# An antibody Fv against bacterial thiamine biosynthesis protein ThiS

Target: MKLIINGENKEFTDNLTLNDIIKNLQVENKVMAAAVNMNIVKKQDWNSFIPKENDSIELLNFVGGG

Starting Fv, numbered sequentially along each chain: VH: QVQLVQSGAEVKKPGASVKVSCKASGYTFTEGDINWVRQAPGQGLEWMGLIDPEDGETNYAQKLQGRVTMTTDTSTSTAYMELRSLRSDDTAVYYCARVDDELKKAYWGQGTLVTVSS VL: DIQMTQSPSSLSASVGDRVTITCKASQNIYFFIGWYQQKPGKAPKRLIYSTDKLDSGVPSRFSGSGSGTEFTLTISNLQPEDFATYYCQQTKSVPSTFGQGTKLEIK

Structure prediction before any mutation:
Amino acid sequence: MKLIINGENKEFTDNLTLNDIIKNLQVENKVMAAAVNMNIVKKQDWNSFIPKENDSIELLNFVGGG
Amino acid sequence: QVQLVQSGAEVKKPGASVKVSCKASGYTFTEGDINWVRQAPGQGLEWMGLIDPEDGETNYAQKLQGRVTMTTDTSTSTAYMELRSLRSDDTAVYYCARVDDELKKAYWGQGTLVTVSS
Amino acid sequence: DIQMTQSPSSLSASVGDRVTITCKASQNIYFFIGWYQQKPGKAPKRLIYSTDKLDSGVPSRFSGSGSGTEFTLTISNLQPEDFATYYCQQTKSVPSTFGQGTKLEIK
Repeated sequence: MKLIINGENKEFTDNLTLNDIIKNLQVENKVMAAAVNMNIVKKQDWNSFIPKENDSIELLNFVGGG
Repeated sequence: QVQLVQSGAEVKKPGASVKVSCKASGYTFTEGDINWVRQAPGQGLEWMGLIDPEDGETNYAQKLQGRVTMTTDTSTSTAYMELRSLRSDDTAVYYCARVDDELKKAYWGQGTLVTVSS
Repeated sequence: DIQMTQSPSSLSASVGDRVTITCKASQNIYFFIGWYQQKPGKAPKRLIYSTDKLDSGVPSRFSGSGSGTEFTLTISNLQPEDFATYYCQQTKSVPSTFGQGTKLEIK
């Protein structure tokens, strides 16, 4: 499965949840929000949201004092 | 009682450099970025950049790139901002600031007036 | 860079009034906006973070709303201590940027 994460193409196993992807990237302590195709996915849904081929994902944290 | 205490006011001539200090207390200094923000007289707030005290990584506003250096000294829990090649339009109050997400509060130093005049 | 445009630049109001201040972002910032109050000679004080969440100790007459590119600070039941300058700040992308400010004056 090909995904676009923060503007970069990355390859993952099919049927991973958004939470699995975040853990795979080793950034679970650095991501406070995630958006898929410009729609926020609430943290409580990260374990059940399964991205599709070529989805655009933004992994977000505060900058500049929050 | 988080505190950020800045060094005193400075008067400089054009072409000089200034280094403002920001001493932190009441929290673990390496936890959280230190931001620098300035405000020219009668003007709005301008973000200058930030430094992560844990690894020294910095991000600067593009207009200041090449003239600004931000550093920290973890042994004294102090952040520094140095601005070189000063111009009259660098006259401003310079603030350091830190956000604490757990306490849901932003902390600001008292400000340091830097006056650049011939 | 993401530009933040505040309106109005200034306004006059009376104690007890309800006022709104808006910020427009040049790009989608989702919910990554904060609001600051500043009085003359003082450091800014953050009122709101993440669009609508009040900082510790901030009165509930301050509220925030919006998403994407349009955001609003609302002050209900204005008090004498609320006459100040207000700034929005986007916190999504480096460089972080402030709106130009809104001066709230007593009428």

All structures and effects described here were computed, and none has been confirmed by experiment.

## Light-chain CDR1 and heavy-chain CDR3

The first round changed light-chain Phe32 to Arg. In the starting design, which served as the template, its ring lay against target Ala33, Leu60, Asn61 and Phe62. Predicted affinity after the change was reduced, and the variant could not be placed reliably on the target. A flexible, charged side chain was probably a poor substitute for a ring on this largely nonpolar patch.

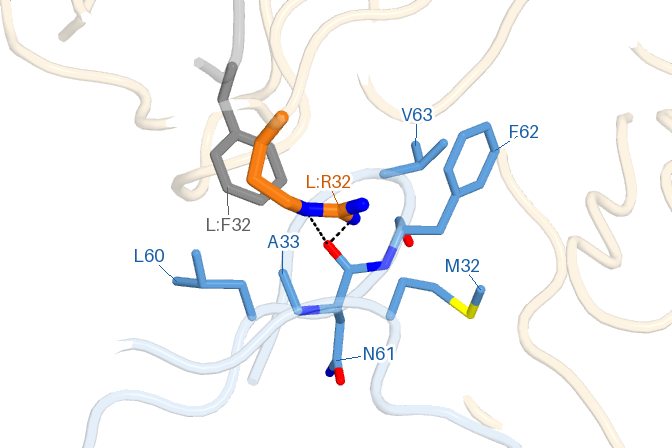
Light-chain Phe32 to Arg near target Ala33, Leu60, Asn61 and Phe62, with the old side chain gray, the new one orange and the target's residues blue. Each close-up shows one of several predicted models, with close polar atoms joined by dashes; the text follows the consensus of the predictions, so the two can differ.

Round two changed heavy-chain Val99 to Leu and Asp100 to Asn. The valine had rested on target Gly65, while the aspartate had no stable contact. Introduced together, the changes gave an improved predicted affinity, and this variant became the template.

Leu99 only grazed target Gly64, and Asn100 brushed Gly64 through Gly66. Heavy-chain Asp33 now packed against Gly64 and Gly65 and made a backbone-to-backbone hydrogen bond with Gly65, while heavy-chain Trp47 and light-chain Gln89 and Thr91 lost their contacts with this glycine tail. The gain may have come from reseating the tail, but neither change could be credited alone.

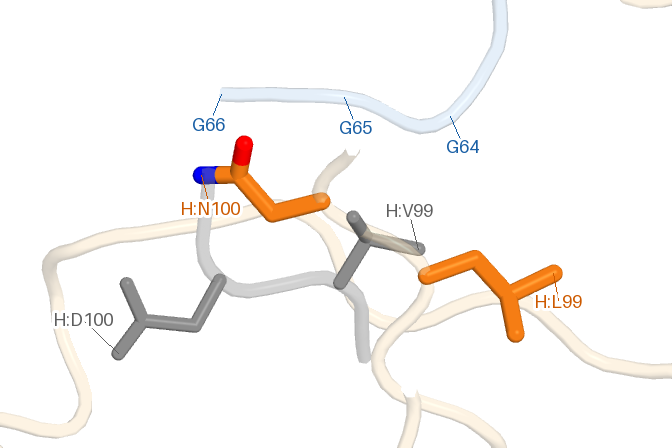
Heavy-chain Val99 to Leu and Asp100 to Asn beside target Gly64, Gly65 and Gly66.

Round three changed heavy-chain Asp101, which lay against target Phe62, to Ile. Following the change, the complex showed severely impaired binding in the prediction, with no dependable arrangement of the partners. The contact did not explain this, since isoleucine would ordinarily suit a phenyl ring. Perhaps the aspartate helped to shape its own loop.

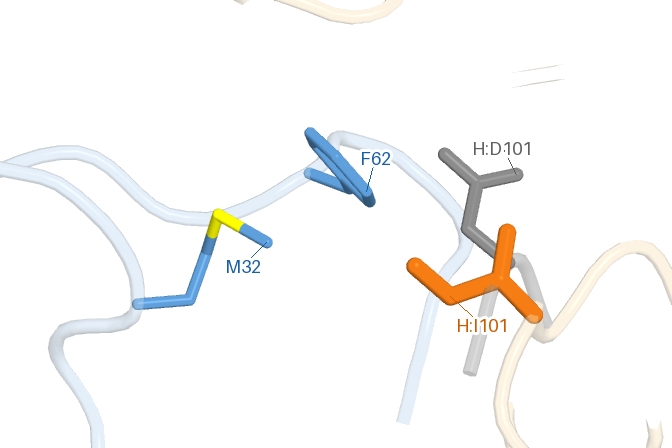
Heavy-chain Asp101 to Ile, overlaid on the template's pose, with target Met32 and Phe62.

## Light-chain CDR1 and the target's strands

In round four, light-chain Phe31, which packed against target Ala33, Ile40 and Phe62, became Ile. For this variant, predicted binding deteriorated sharply, and its position on the target was uncertain. Isoleucine kept the nonpolar character, so the likely problem was the loss of the ring's reach and flat face.

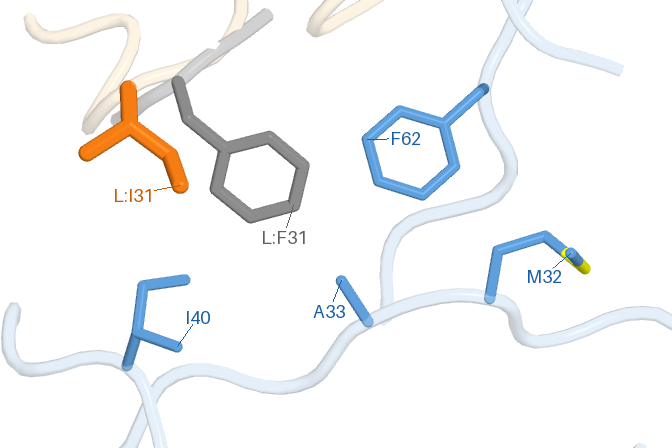
Light-chain Phe31 to Ile among target Met32, Ala33, Ile40 and Phe62.

Round five changed light-chain Tyr30 to His. The tyrosine touched target Ala35, Met38, Ile40, Glu58 and Leu60, and also hydrogen-bonded to Glu58. With histidine introduced, the computed affinity fell steeply, and no convincing complex emerged. The smaller, more polar ring presumably could not cover the nonpolar surface and reach the glutamate at the same time.

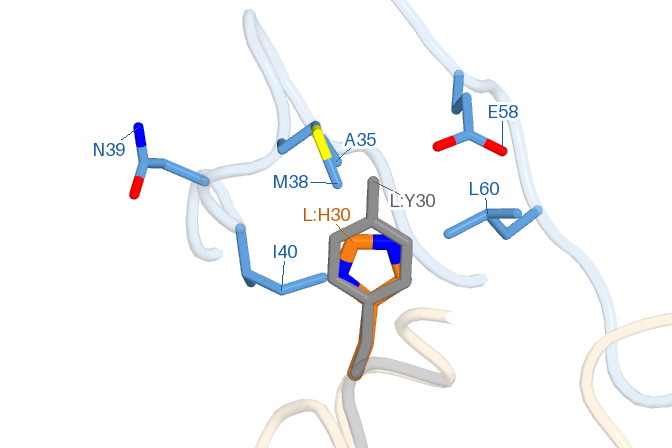
Light-chain Tyr30 to His, overlaid on the template's pose, with target Ala35, Met38, Ile40, Glu58 and Leu60.

Round six returned to light-chain Phe31, on target Ala33, Ile40 and Phe62, and changed it to Leu. Modelled affinity after this change was greatly reduced, again without a reliable placement. Two differently branched aliphatic residues had now fared alike, suggesting that the site needed the size or shape of an aromatic ring.

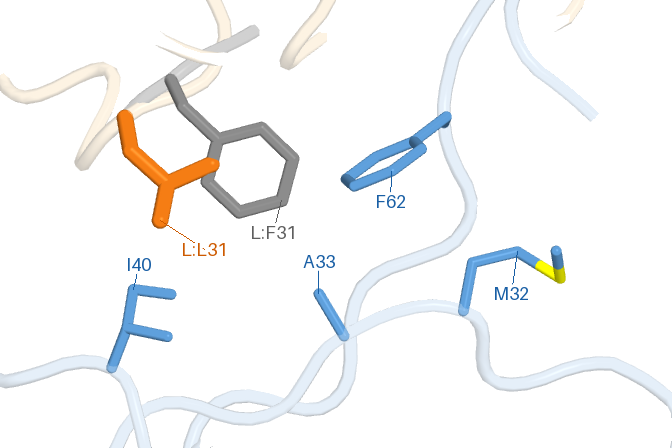
Light-chain Phe31 to Leu among target Met32, Ala33, Ile40 and Phe62.

Round seven changed light-chain Tyr30 to Ala, at the position that spanned target Ala35, Met38, Ile40 and Leu60 and bonded to Glu58. Introduced into the template, alanine gave a badly compromised predicted affinity and left the binding mode unresolved. Taken with histidine, this suggested that the whole tyrosine mattered, although neither variant separated the ring's contribution from the hydroxyl's.

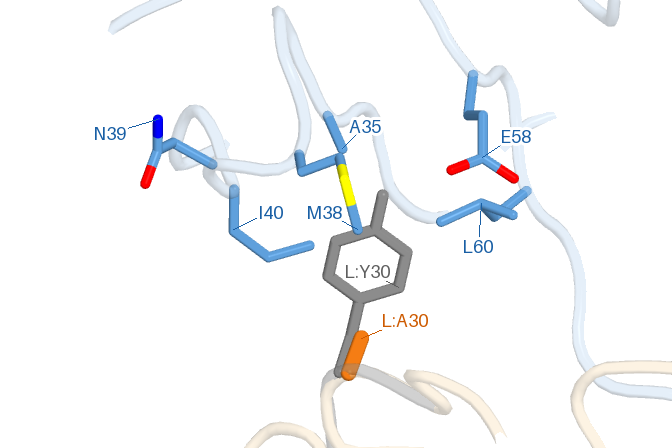
Light-chain Tyr30 to Ala, overlaid on the template's pose, with target Ala35, Met38, Ile40, Glu58 and Leu60.

## The heavy chain and the glycine tail

Round eight changed heavy-chain Gly32 to Ser and Asp33 to Glu. The glycine had skimmed target Gly65 and Gly66, and the aspartate had packed on Gly64 and Gly65, with its backbone bond to Gly65. Following these changes, the complex was predicted to show impaired binding, and its geometry was uncertain. Both added bulk where the two backbones approached closely, and either could have been responsible.

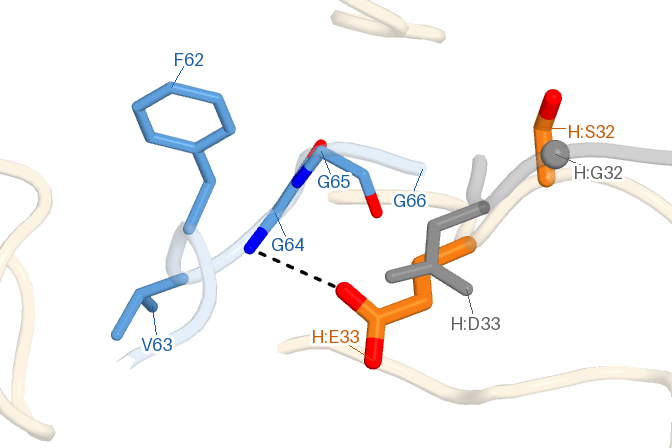
Heavy-chain Gly32 to Ser and Asp33 to Glu alongside target Phe62 through Gly66.

In round nine, heavy-chain Leu99, only lightly in contact with target Gly64, became Lys. For the lysine variant, computed binding deteriorated markedly, and no trustworthy placement was found. So faint a contact could hardly account for this. Valine and leucine had both been accommodated, so the position may have been too enclosed for a charge.

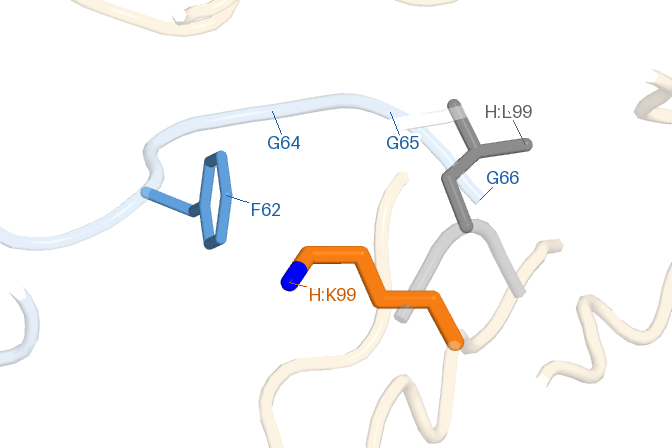
Heavy-chain Leu99 to Lys near target Phe62, Gly64, Gly65 and Gly66.

Round ten changed heavy-chain Leu50 to Ile and light-chain Ser50 to Val. The leucine had packed against target Val63, and the serine had just reached Phe62. With both introduced, the predicted affinity fell a long way, and the Fv had no well-defined position on the target. Each new residue branches next to the backbone and might have crowded its neighbors, but their effects could not be separated.

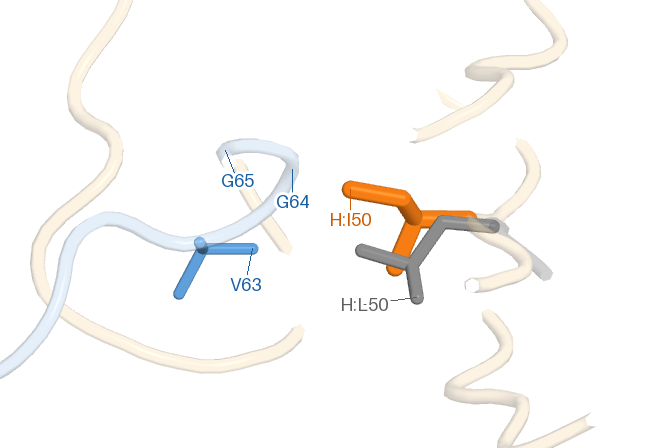
Heavy-chain Leu50 to Ile, overlaid on the template's pose, with target Val63, Gly64 and Gly65.

Round eleven changed heavy-chain Asn35, which hydrogen-bonded to the backbone of target Gly64, to Arg. Predicted affinity after the change was reduced. The arginine bonded to the backbone of both Val63 and Gly64, but the pose shifted. Heavy-chain Leu99 and Asp101 gained hydrogen bonds to the tail, while heavy-chain Asp33 lost its hold on Gly64 and Gly65. The long side chain seemed to have displaced the tail, at a cost the new bonds did not repay.

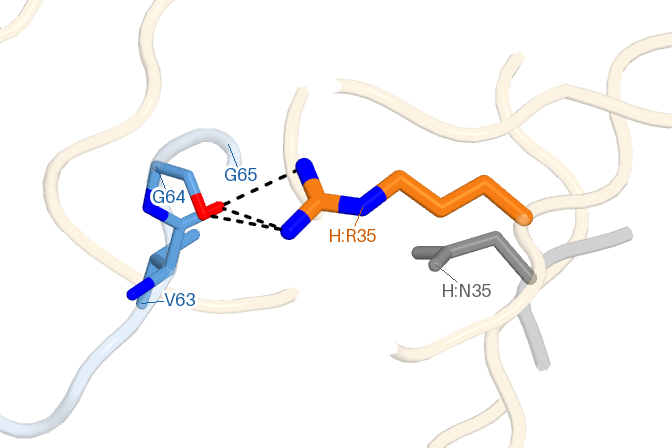
Heavy-chain Asn35 to Arg beside target Val63, Gly64 and Gly65.

Round twelve changed heavy-chain Asp33 to Tyr, at the position packed on target Gly64 and Gly65 and joined to Gly65 through the backbone. Introduced on its own, tyrosine gave a severely compromised computed affinity, with no credible docking. A backbone bond can in principle survive a substitution, so the large ring may have kept the tail from coming close enough.

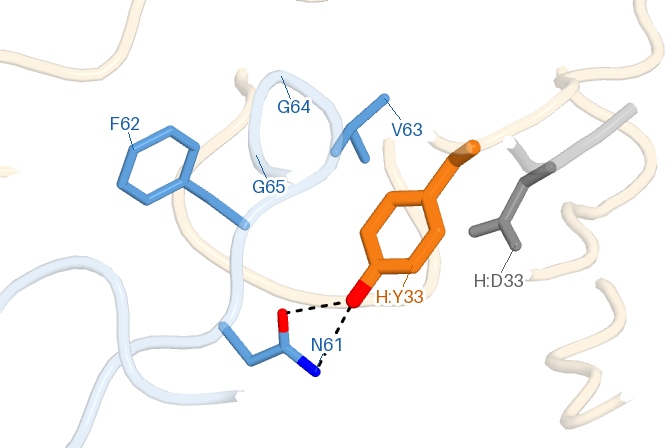
Heavy-chain Asp33 to Tyr alongside target Asn61 through Gly65.

## Light-chain CDR1 at target Met38

Round thirteen changed light-chain Asn28, which rested on target Met38, to Trp. Following the change, the modelled complex showed improved binding, and the variant became the template. Tryptophan touched the same methionine and gained no other partner. Its broad ring probably covered that sulfur-containing, nonpolar side chain better than a small amide had.

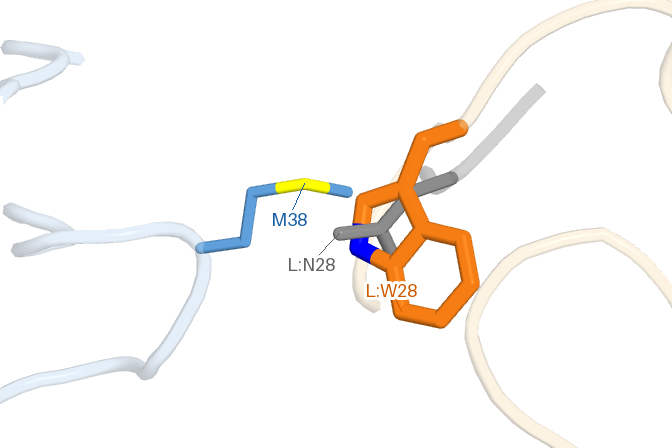
Light-chain Asn28 to Trp against target Met38.

## The loops around target Phe62 to Gly66

In round fourteen, heavy-chain Leu50, packed against target Val63, became Tyr. For this variant, predicted binding improved, and it took over as the template. The tyrosine lay against both Val63 and Gly64. Heavy-chain Asp33 gained hydrogen bonds to the backbone of Gly65 and Gly66, and light-chain Phe32 picked up target Met32. Glycine leaves its backbone exposed to a flat ring, and such packing may have steadied the tail.

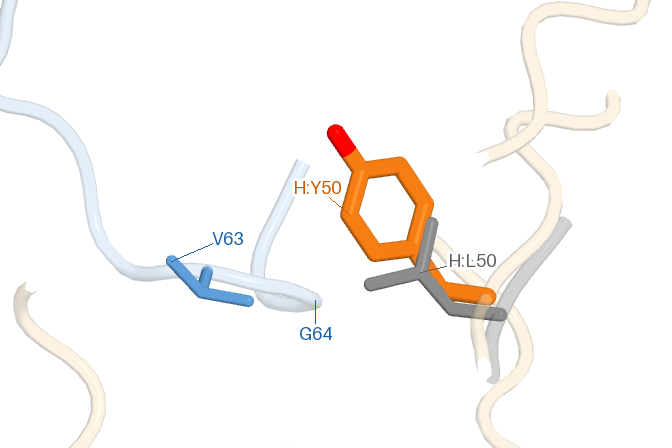
Heavy-chain Leu50 to Tyr against target Val63 and Gly64.

Round fifteen changed heavy-chain Asn100 to Arg. By then the asparagine packed on target Gly65 and hydrogen-bonded to its backbone. With arginine introduced, the predicted affinity held about steady, and the template was kept. The packing remained but the hydrogen bond disappeared, suggesting that the bond contributed little or that the longer side chain made up for it.

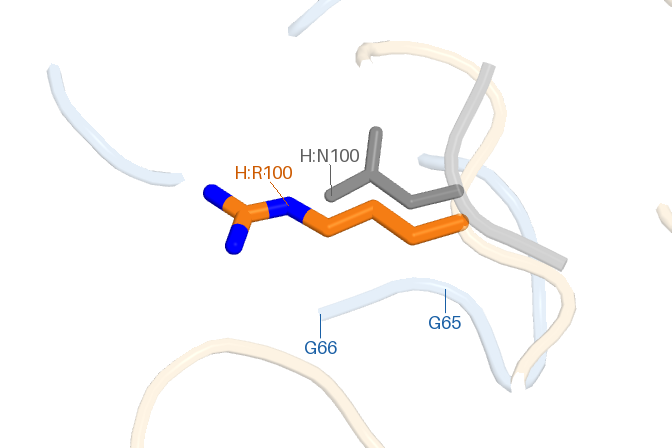
Heavy-chain Asn100 to Arg near target Gly65 and Gly66.

Round sixteen changed the same heavy-chain Asn100, with its packing and bond to target Gly65, to Tyr. Computed affinity after the change was essentially unchanged, so the asparagine stayed. Tyrosine lay on Gly65 and Gly66 without the hydrogen bond. That an amide, a cation and a ring all served suggested a position with room to spare.

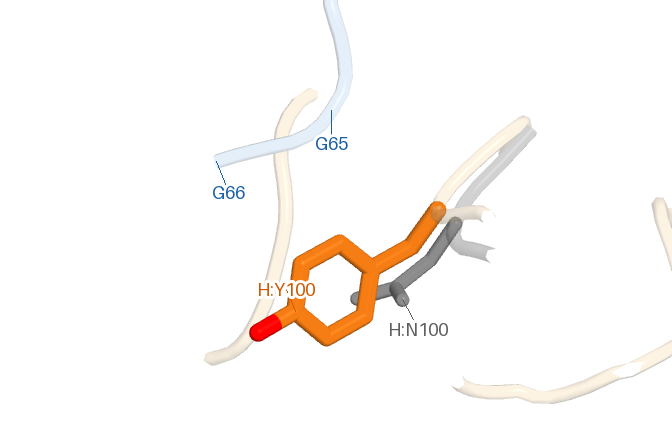
Heavy-chain Asn100 to Tyr near target Gly65 and Gly66.

Round seventeen changed heavy-chain Asp33 to Lys and light-chain Phe32 to Leu. The aspartate had packed along target Gly64 through Gly66 and bonded to the backbone of Gly65 and Gly66; the phenylalanine had touched target Met32, Leu60 and Phe62. Introduced together, the changes gave a compromised predicted affinity.

Lys33 kept its packing on Gly64 and Gly65 and a hydrogen bond to Gly65, but lost Gly66 and the backbone-to-backbone bond. Leu32 retained only Phe62. Heavy-chain Asn100 also let go of Gly65, although light-chain Lys92 gained contact with target Leu60. Both sites had thinned, and either could have explained the decline.

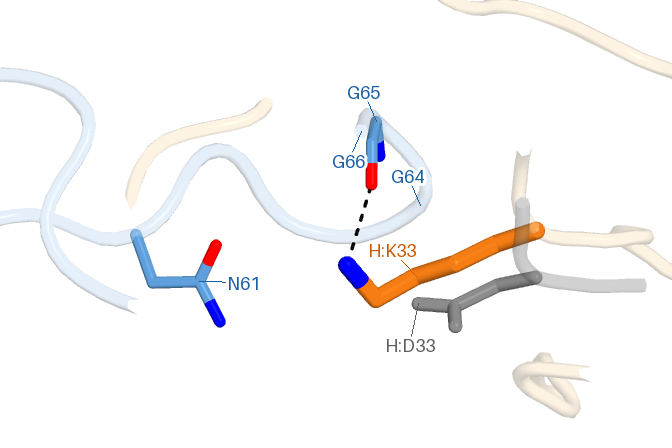
Heavy-chain Asp33 to Lys near target Asn61, Gly64, Gly65 and Gly66.

## The whole interface

The best design was the template from round fourteen, carrying heavy-chain Leu50 to Tyr, Val99 to Leu and Asp100 to Asn, with light-chain Asn28 to Trp. Its predicted binding was far better than that of the starting design, though the modelled interface was only moderately certain.

Its sequence: VH: QVQLVQSGAEVKKPGASVKVSCKASGYTFTEGDINWVRQAPGQGLEWMGYIDPEDGETNYAQKLQGRVTMTTDTSTSTAYMELRSLRSDDTAVYYCARLNDELKKAYWGQGTLVTVSS VL: DIQMTQSPSSLSASVGDRVTITCKASQWIYFFIGWYQQKPGKAPKRLIYSTDKLDSGVPSRFSGSGSGTEFTLTISNLQPEDFATYYCQQTKSVPSTFGQGTKLEIK

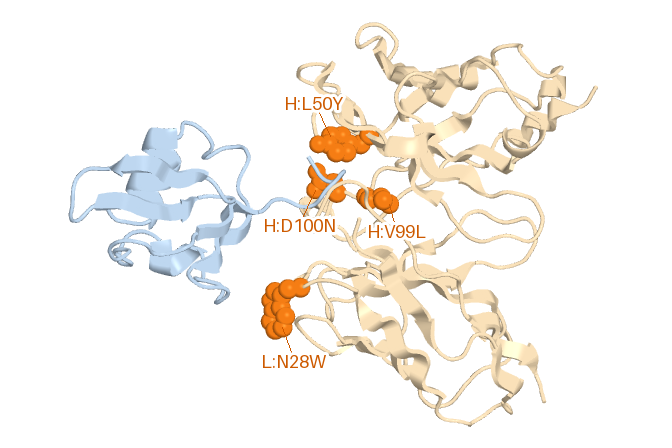
The whole final complex, with the target pale blue, the binder pale orange and the side chains that differ from the start as orange spheres.

## What ThiS wants from a binder

On the target's nonpolar face, the predictions favored aromatic residues in light-chain CDR1: Trp28 over target Met38, Tyr30 spanning Ala35, Met38, Ile40 and Leu60 while bonding to Glu58, Phe31 against Met32, Ala33 and Ile40, and Phe32 against Met32, Leu60 and Phe62. Light-chain Lys92 formed a salt bridge with target Glu58, and light-chain Thr91 and Val94 held target Val63, but these positions were never varied.

Along the glycine tail, they favored short polar residues that could bond to the backbone, heavy-chain Asp33 and Asn35, with a flat ring at heavy-chain Tyr50. They also favored a nonpolar residue at heavy-chain 99 and keeping heavy-chain Asp101 beside target Phe62, while heavy-chain 100 accepted Asn, Arg or Tyr about equally.

The predictions argued against shrinking the light-chain rings at 30 and 31, placing a positive charge at light-chain 32 or heavy-chain 99, and crowding the tail with larger side chains at heavy-chain 33 or 35.